Mutating a minibinder against a PRD domain-containing protein

The target is a PRD domain-containing protein from Propionibacteriales, possibly just one domain of it. Its site is mostly helical, with hydrophobic side chains bordered by charged ones. The binder is a three-helix design of 87 residues.

Target sequence: MSASRFVTHLRYVFARIDRRVQIDDTPHALVHSISETYPDEMATAQRIAYLVQVGLRASITGDETAFVALHVARLVKDVRGLERQPGHGGRAEGRT

Starting binder: MSKKSLVSDKKLKKFVKAVAKNYDRIYKKVKGALEKDDLEKIARIFNKEFEKIVDELGIDLDDEDAKAQLYIAFLIAFFVLDLIGKK

This is the structural model for those sequences.
Amino acid sequence: MSASRFVTHLRYVFARIDRRVQIDDTPHALVHSISETYPDEMATAQRIAYLVQVGLRASITGDETAFVALHVARLVKDVRGLERQPGHGGRAEGRT
Amino acid sequence: MSKKSLVSDKKLKKFVKAVAKNYDRIYKKVKGALEKDDLEKIARIFNKEFEKIVDELGIDLDDEDAKAQLYIAFLIAFFVLDLIGKK
């Protein structure tokens, strides 16, 4: 797992949630399209949204949940790409 | 007192790696609740495991914004690994 790429995706998620502007008129078509294309990732993002609400008392809108689902899907693909290279493991060189 | 407390990239990388290292232990504890979709039980188990990792890394949670960032990082890291393990 590339920690640097993972943190990059986390920063995008943090920036989205930090805006705190909830637009309840988020297009249902976007959420529906993501659910059709990435059903496992969308279900996962919905769990994450509920757990954030319960654990942090913070709300995540449907648009932010769909945004999380896209990043989860991208991260899964990135990690699966690394699994196809069995000689590439375990060397974590920290950047200074 | 000081600026808004944001978790550094270095701390986030260390934290994500620690979640990955502990994934199997966390999964074994939470798998029953995951199978039942028992969100309250999942949250209780995840809170305990989250606090263990924070303590092991010596991270001080100065405010709710830093805690929120790390908890979101915990959730995303865990569930990405969970999705990979299924397929």
């Amino acid at each position: 797992m590339s920690a640097s790429r993972f943190v990059t995706h986390l920063r995008y998620v943090f920036a989205r949630i930090d805006r705190r502007v909830q637009i309840d008129d988020t297009p249902h078509a976007l959420v529906h399209s993501i659910s059709e294309t990435y059903p496992d990732e969308m279900a996962t993002a919905q769990r994450i949204a509920y757990l954030v609400q319960v654990g942090l008392r913070a709300s995540i809108t449907g648009d932010e949940t769909a945004f999380v689902a896209l990043h989860v899907a991208r991260l899964v693909k990135d990690v699966r790409g690394l699994e196809r290279q069995p000689g590439h493991g375990g060397r974590a060189e920290g950047r200074t | 007192m000081s600026k808004k407390s944001l978790v550094s990239d270095k701390k986030l990388k260390k934290f994500v790696k620690a979640v990955a290292k502990n994934y199997d232990r966390i999964y074994k504890k939470v798998k029953g609740a995951l199978e039942k979709d028992d969100l309250e039980k999942i949250a209780r188990i995840f809170n305990k495991e989250f606090e263990k990792i924070v303590d092991e890394l010596g991270i001080d949670l100065d405010d709710e914004d830093a805690k929120a960032q790390l908890y979101i990082a915990f959730l995303i890291a865990f569930f990405v690994l969970d999705l990979i393990g299924k397929k």

All structures and outcomes here are computed predictions, untested by experiment. Each variant is made from and compared with the reference, the best design so far. Mutations are always in the binder, and target residues are identified as such.

Val7→Ile, Arg44→Lys, Asn47→Lys and Leu75→Val render the binder neither more nor less potent in the prediction. Position 7 hydrogen-bonds to target Arg11 through the backbone either way, and positions 44 and 47 make no lasting contact. In helix 3, the shorter Val75 still reaches target Ile48 and Leu51. The start remains the reference.

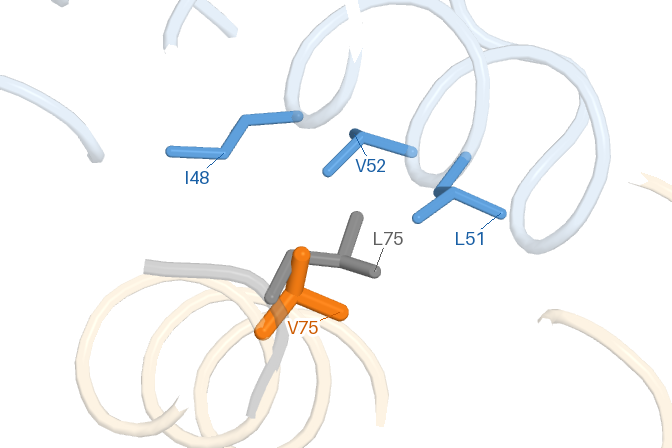
Leu75→Val beside target Ile48, Leu51 and Val52, with the old side chain gray, the new one orange and target residues blue. Throughout, dashed lines are the polar contacts of just the one model drawn; the text counts only contacts that most of the models share.

Swapping in Leu75→Val and Ile76→Met is expected to leave an equally good binder. Met76 keeps target Phe6, Leu10 and Val13 and adds Ile48, while binder Val80 and Leu83 each give up some packing. This hydrophobic pocket seems to accept a flexible chain as readily as a branched one. The reference stays.

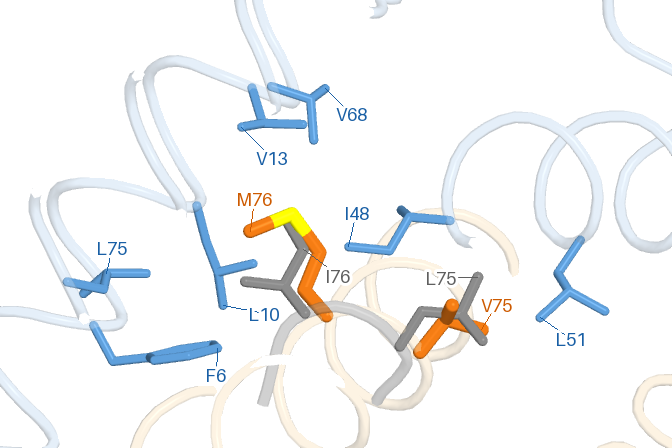
Ile76→Met and Leu75→Val among target Phe6, Leu10, Val13, Ile48 and Leu51.

The variant with Lys17→Asp and Asp37→Asn is predicted to preserve affinity. In helix 1, Asp17 only grazes target Ala3, where lysine rested. Loop residue 37 trades its salt bridge with target Arg47 for a hydrogen bond, so a neutral polar partner apparently suffices. Neither mutation is kept.

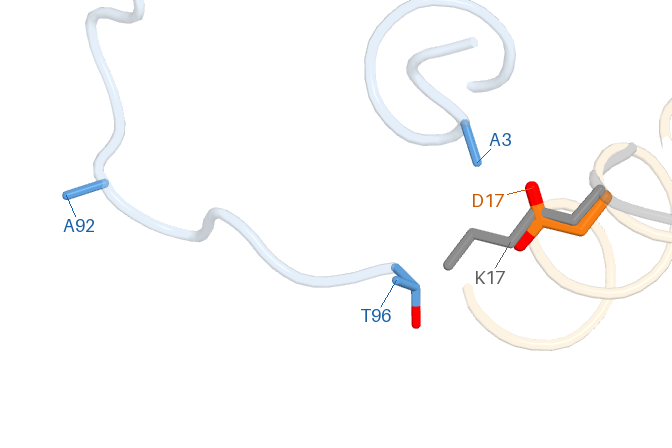
Lys17→Asp near target Ala3.

With Asp9→Leu and Tyr71→Ile, predicted binding weakens. Leu9 lies against target Val7 and Arg11 but cannot form aspartate's salt bridge to that arginine. Ile71 still meets target Leu56, though without an aromatic ring. Either loss could be responsible, and both mutations are dropped.

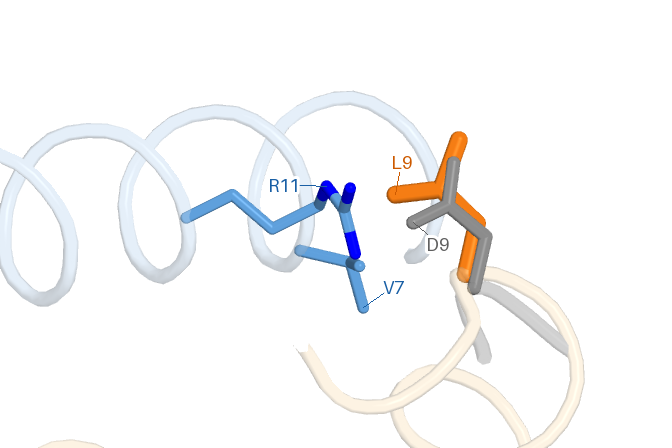
Asp9→Leu beside target Val7 and Arg11.

With Val7→Ala, Leu39→Trp, Ala73→Phe and Leu83→Phe, the modelled grip is far looser than before. No reliable bound arrangement emerges, so new contacts cannot be read. Three large rings replace smaller side chains that faced target Tyr50, Leu10 and the patch around Thr44, making crowding a plausible cause. The variant is discarded.

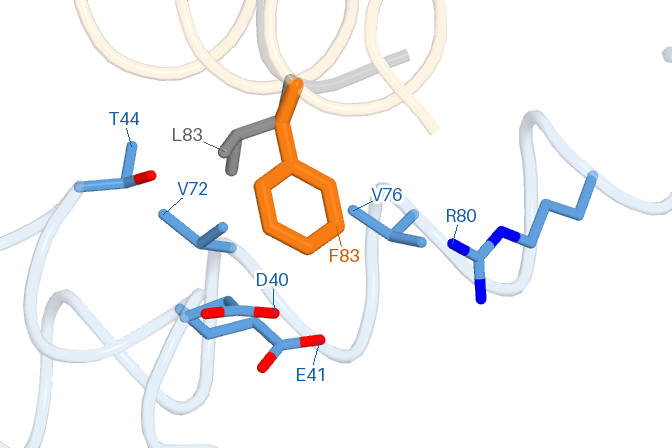
Leu83→Phe with target Glu41, Thr44 and Val76.

The binder bearing Leu6→Glu, Ala43→Tyr, Tyr71→Trp and Ile84→Ala is predicted to stick better than the reference. Loop residue 6, previously unengaged, forms a salt bridge with target Arg11. Tyr43 in helix 2 covers target Leu51, Val54 and Gly55, a surface alanine hardly reached. Trp71 retains target Leu56, adds Gly55 and hydrogen-bonds to the Leu51 backbone, while Ala84 still touches target Val79. Glycine leaves its backbone exposed, which may suit flat rings, but no single mutation can be credited. All four enter the new reference.

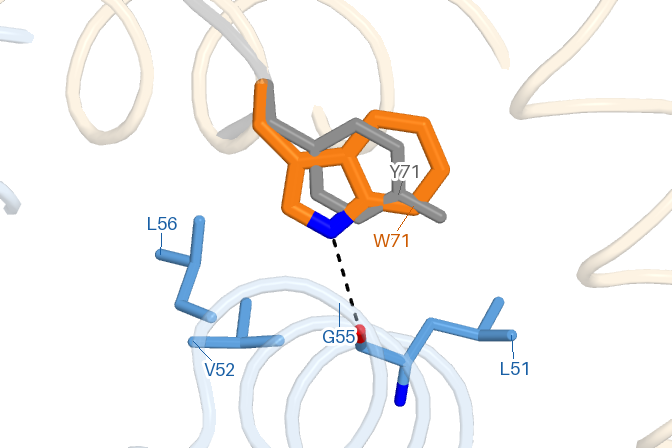
Tyr71→Trp against target Leu51, Gly55 and Leu56.

Leu12→Phe and Ala20→Met render the binder less potent in the prediction. Both lie in helix 1. Phe12 keeps target Val7 but exchanges Phe14 for Leu10 and Arg11, while Met20 gains contact with target Met1. The ring may fit less well than leucine, although its effect is not isolated. The reference is unchanged.

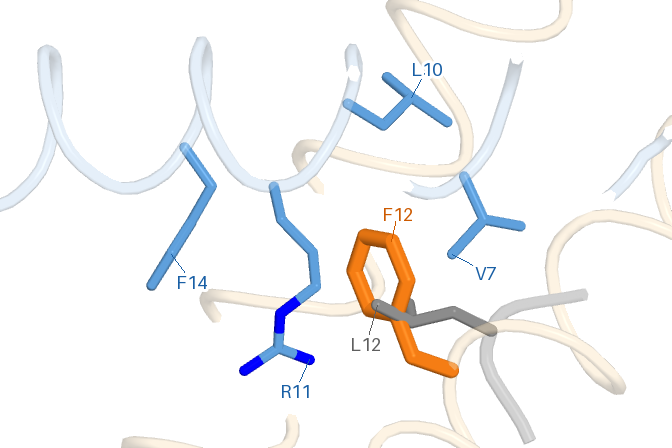
Leu12→Phe among target Val7, Leu10, Arg11 and Phe14.

Swapping in Asp37→Asn, Gln69→Val, Trp71→Phe and Leu83→Phe is expected to leave a much weaker binder. Asn37 was tolerated earlier, and Val69 still meets target Phe14. Phe71 lacks tryptophan's ring NH and loses both the hydrogen bond to target Leu51 and the contact with Gly55. Phe83 touches target Asp40 but no longer Thr44. Positions 71 and 83 are the likelier causes, and nothing is kept.

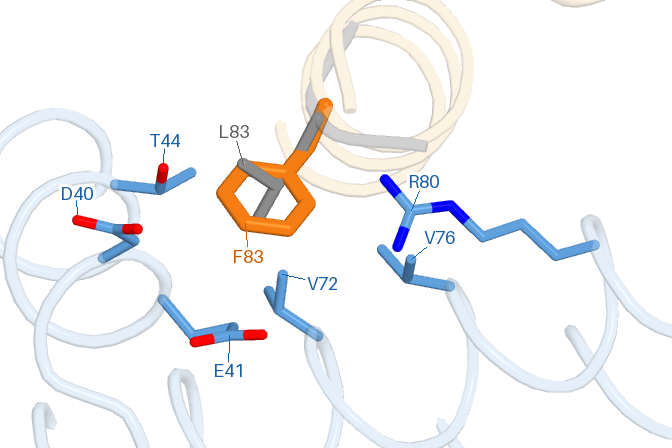
Leu83→Phe near target Asp40, Glu41, Thr44 and Val76.

The variant with Glu6→Gln and Ala73→Ile is predicted to lower affinity. Uncharged Gln6 loses hold of target Arg11. Ile73 touches target Leu10 as alanine did, but binder Leu12 and Ile76 part from target Phe14 and Phe6 respectively, perhaps because the added bulk props the interface open. Both mutations are dropped.

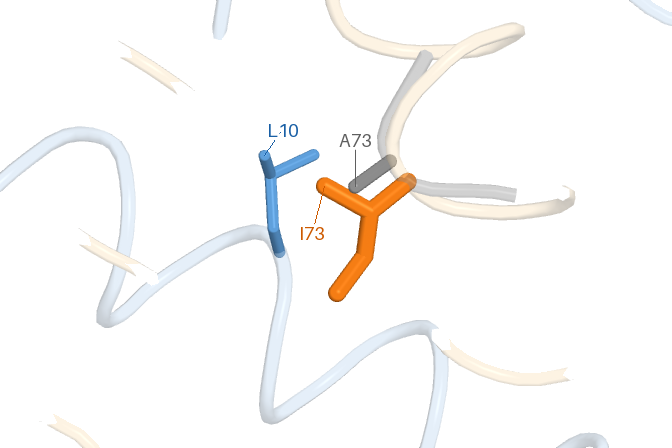
Ala73→Ile beside target Leu10.

With Lys13→Glu, Glu64→Pro, Leu75→Val and Ile76→Thr, predicted binding holds steady. Glu13 stays against target Ala3, Ser4 and Val7 without lysine's hydrogen bond to Ser4, and position 64 makes no stable contact. Val75 lets go of target Val52, which binder Ile72 picks up. Thr76 retains only target Leu10, and the contacts do not explain why this costs so little. The reference stands.

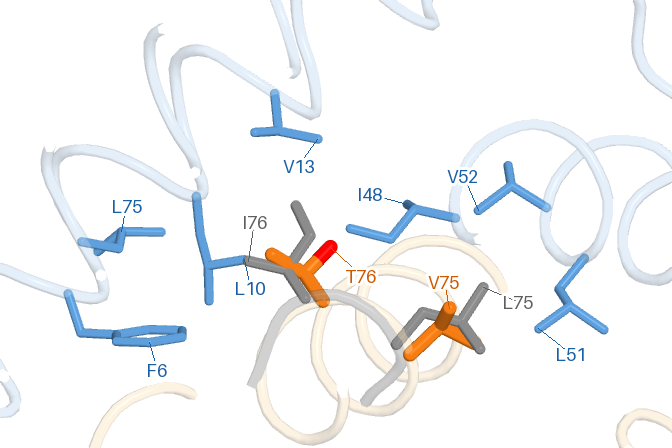
Ile76→Thr and Leu75→Val among target Phe6, Leu10, Val13, Leu51 and Val52.

With Asp62→Ser and Ala77→Val, the modelled grip is tighter than before. Loop residue 62 has no lasting target contact in either form. Val77 in helix 3 presents more hydrophobic surface to target Phe6, which binder Ile76 now leaves. Binder Leu12 gains target Leu10, and binder Val16 gains target Ala3. A snugger fit at Phe6 is plausible, though an indirect effect of Ser62 cannot be excluded. Both mutations join the reference.

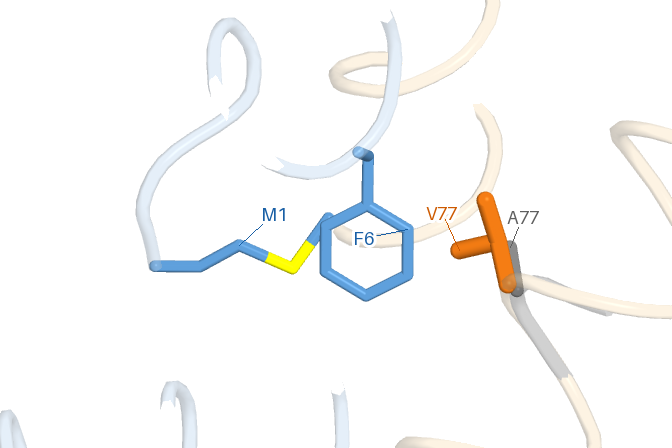
Ala77→Val beside target Met1 and Phe6.

The binder bearing Lys4→Glu, Ile72→Met, Leu81→Pro and Leu83→Phe is predicted to stick far worse than the reference. Glu4 forfeits a salt bridge to target Asp18, and Met72 loses target Leu56. Pro81 leaves target Met1 and Val79, and Phe83 moves from around target Glu41 toward Met1 and Phe6. Proline lacks a backbone NH and may distort the end of helix 3. The variant is discarded.

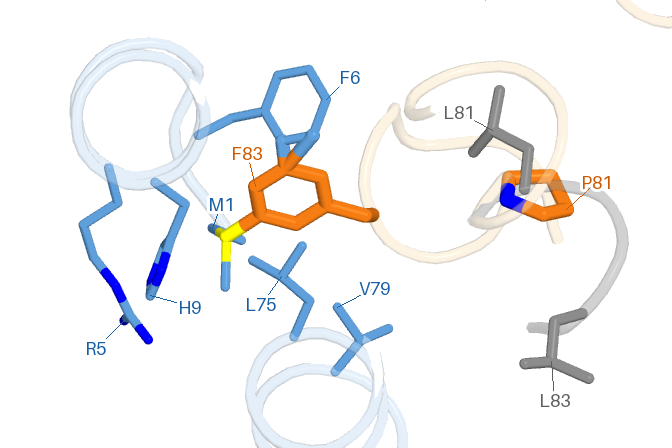
Leu83→Phe and Leu81→Pro near target Met1, Phe6, Leu75 and Val79, with the old binder laid onto the new pose.

Lys4→Met and Lys86→Arg render the binder neither more nor less potent in the prediction. Met4 only brushes target Asp18, and Arg86 loses a backbone hydrogen bond to target Arg80. These terminal loop contacts therefore look dispensable. The reference stays.

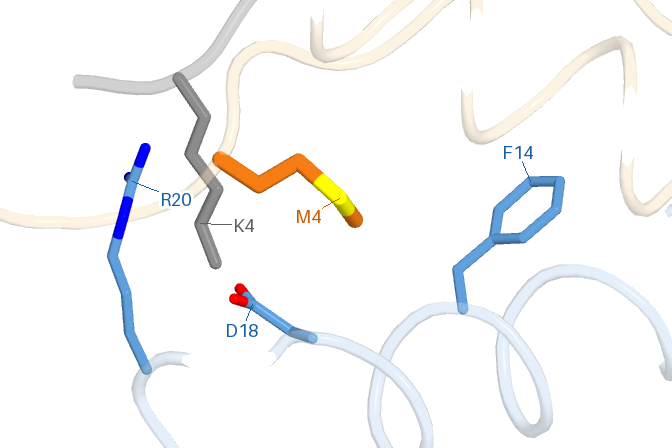
Lys4→Met near target Phe14, Asp18 and Arg20.

Swapping in Leu12→Asp and Gln69→Arg is expected to leave a weaker binder. Arg69 still lies against target Phe14, but Asp12 loses target Leu10 and Phe14, and the neighbouring binder loop gives up bonds to target Arg11 and Asp18. A carboxylate probably suits this hydrophobic patch poorly. Neither mutation is kept.

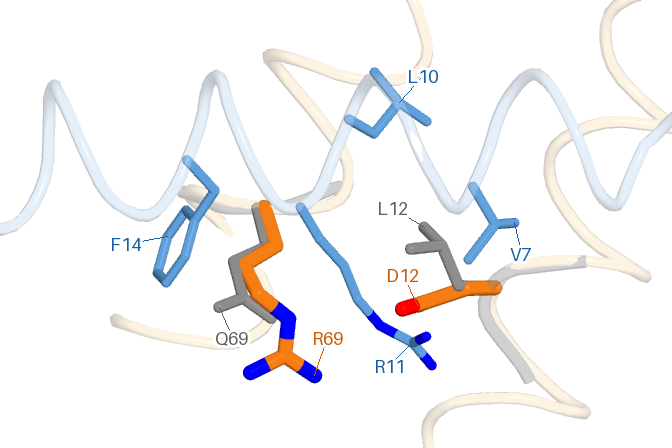
Leu12→Asp and Gln69→Arg around target Val7, Leu10, Arg11 and Phe14.

The variant with Leu12→Pro, Leu39→Ala, Phe79→Leu and Val80→Ile is predicted to lower affinity sharply. Pro12 retains only target Val7 and may disturb helix 1, since the preceding loop's bonds to target Arg11 and Asp18 vanish. Leu79 loses target Thr44 and Leu51, which the broader ring reached. Ala39 and Ile80 keep their positions' partners. All four are dropped.

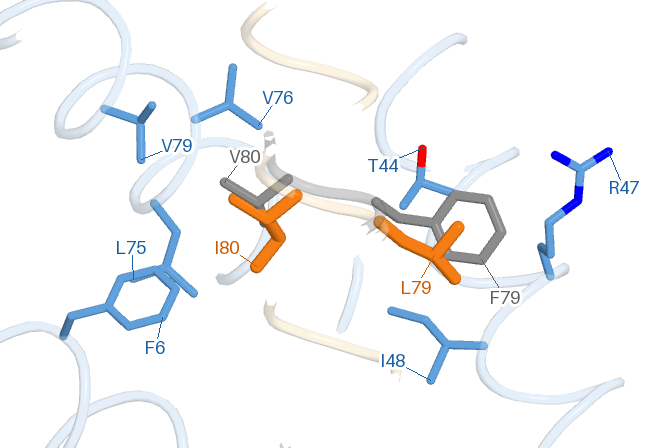
Val80→Ile and Phe79→Leu among target Phe6, Thr44, Arg47, Ile48 and Val76.

With Leu12→Ile, Asp37→Thr, Leu39→Val and Ala84→Asp, predicted binding weakens greatly. Ile12 loses target Leu10, Thr37 disengages from target Arg47, and Val39 leaves target Tyr50. Asp84 puts a charge against hydrophobic target Val79 and loses a backbone hydrogen bond to target Arg80. The damage may be cumulative, and the reference stands.

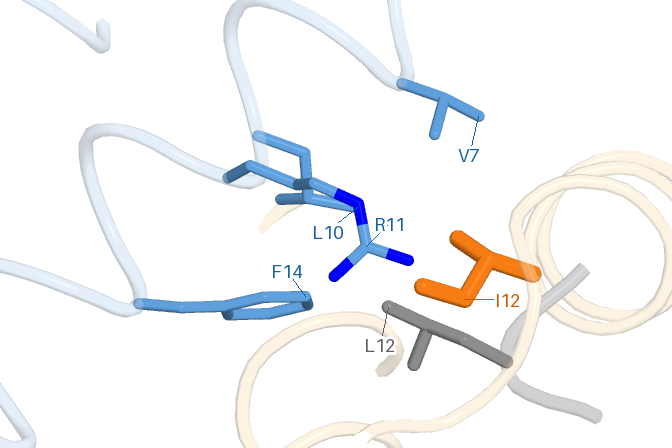
Leu12→Ile among target Val7, Leu10 and Phe14.

With Lys17→Glu, Asp24→Lys, Ile42→Val and Leu75→Val, the modelled grip is no tighter or looser than before. Glu17 still touches target Ala3, position 24 stays clear of the target, and Val42 retains target Leu51. Binder Ile72 again takes over target Val52, perhaps compensating for the shorter Val75. Nothing is carried forward.

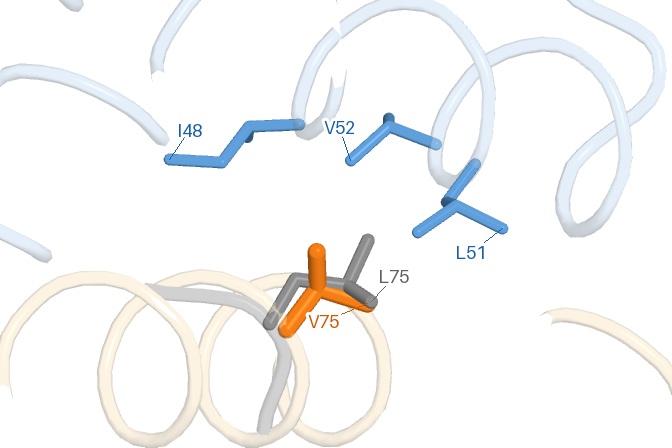
Leu75→Val beside target Ile48, Leu51 and Val52.

The binder bearing Asp9→Asn, Val80→Ser, Leu83→Ile and Ala84→Phe is predicted to stick far worse than the reference. Asn9 reduces the salt bridge with target Arg11 to a hydrogen bond. Polar Ser80 withdraws from target Phe6, Val72 and Leu75, a hydrophobic cluster that valine probably suits better. Ile83 and Phe84 find some new partners but lose their backbone bonds to target Arg80. The variant is discarded.

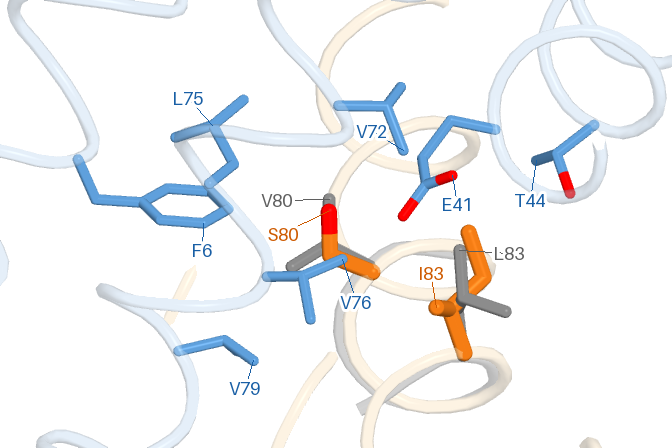
Leu83→Ile and Val80→Ser among target Phe6, Glu41, Thr44, Val72, Leu75 and Val76.

Ala20→Pro and Ala73→Gln render the binder less potent in the prediction. Pro20 loses target Met1 and may kink helix 1. Gln73 still touches target Leu10, but binder Leu12 parts from target Leu10 and Phe14, again suggesting little spare room at position 73. Both are dropped.

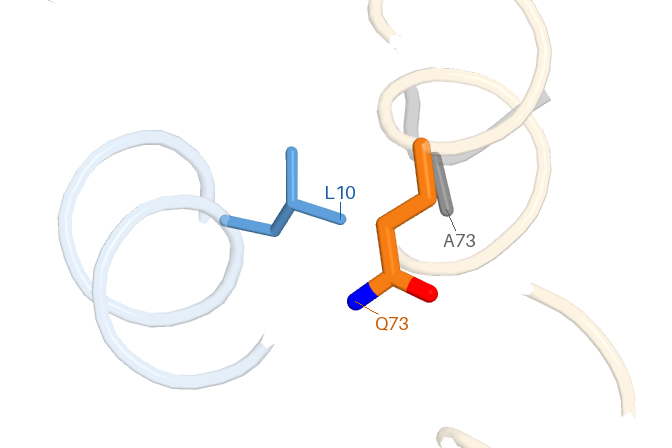
Ala73→Gln beside target Leu10.

The best design carries Leu6→Glu, Ala43→Tyr, Asp62→Ser, Tyr71→Trp, Ala77→Val and Ile84→Ala. It is predicted to bind far better than the start, with a confidently modelled interface.

Final binder: MSKKSEVSDKKLKKFVKAVAKNYDRIYKKVKGALEKDDLEKIYRIFNKEFEKIVDELGIDLSDEDAKAQLWIAFLIVFFVLDLAGKK

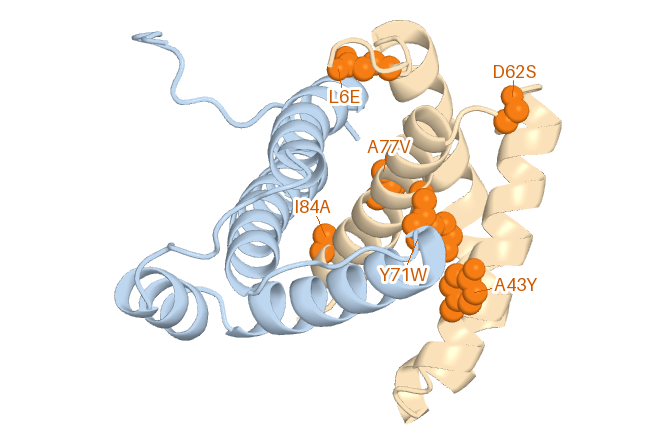
The final complex, with the target pale blue, the binder pale orange and side chains that differ from the start as orange spheres.

For this target, the predictions favor a largely hydrophobic helix 3, supported by the other two helices. Binder Trp71 and Tyr43 cover the target around Leu51 and Gly55, and binder Phe79 spans target Thr44 to Leu51. Compact valines at binder positions 77 and 80 meet target Phe6, while alanine suits 73 and suffices at 84. Leucine is favored at binder position 12 against target Val7, Leu10 and Phe14, at 39 against target Tyr50, and at 83 near target Glu41 and Val76. At the rim, the favored partners are acidic residues at 6 and 9 for target Arg11, and aspartate or asparagine at 37 for target Arg47.

Binder positions 13, 17, 42, 75 and 76 tolerate the substitutions tried, and Lys4 and Lys86 appear optional. The predictions disfavor enlarging Ala73, replacing Leu12, Leu39 or Leu83, making positions 12 or 80 polar, and placing proline at helical positions 12, 20 or 81. Because every variant combines mutations, each single-position preference remains an inference.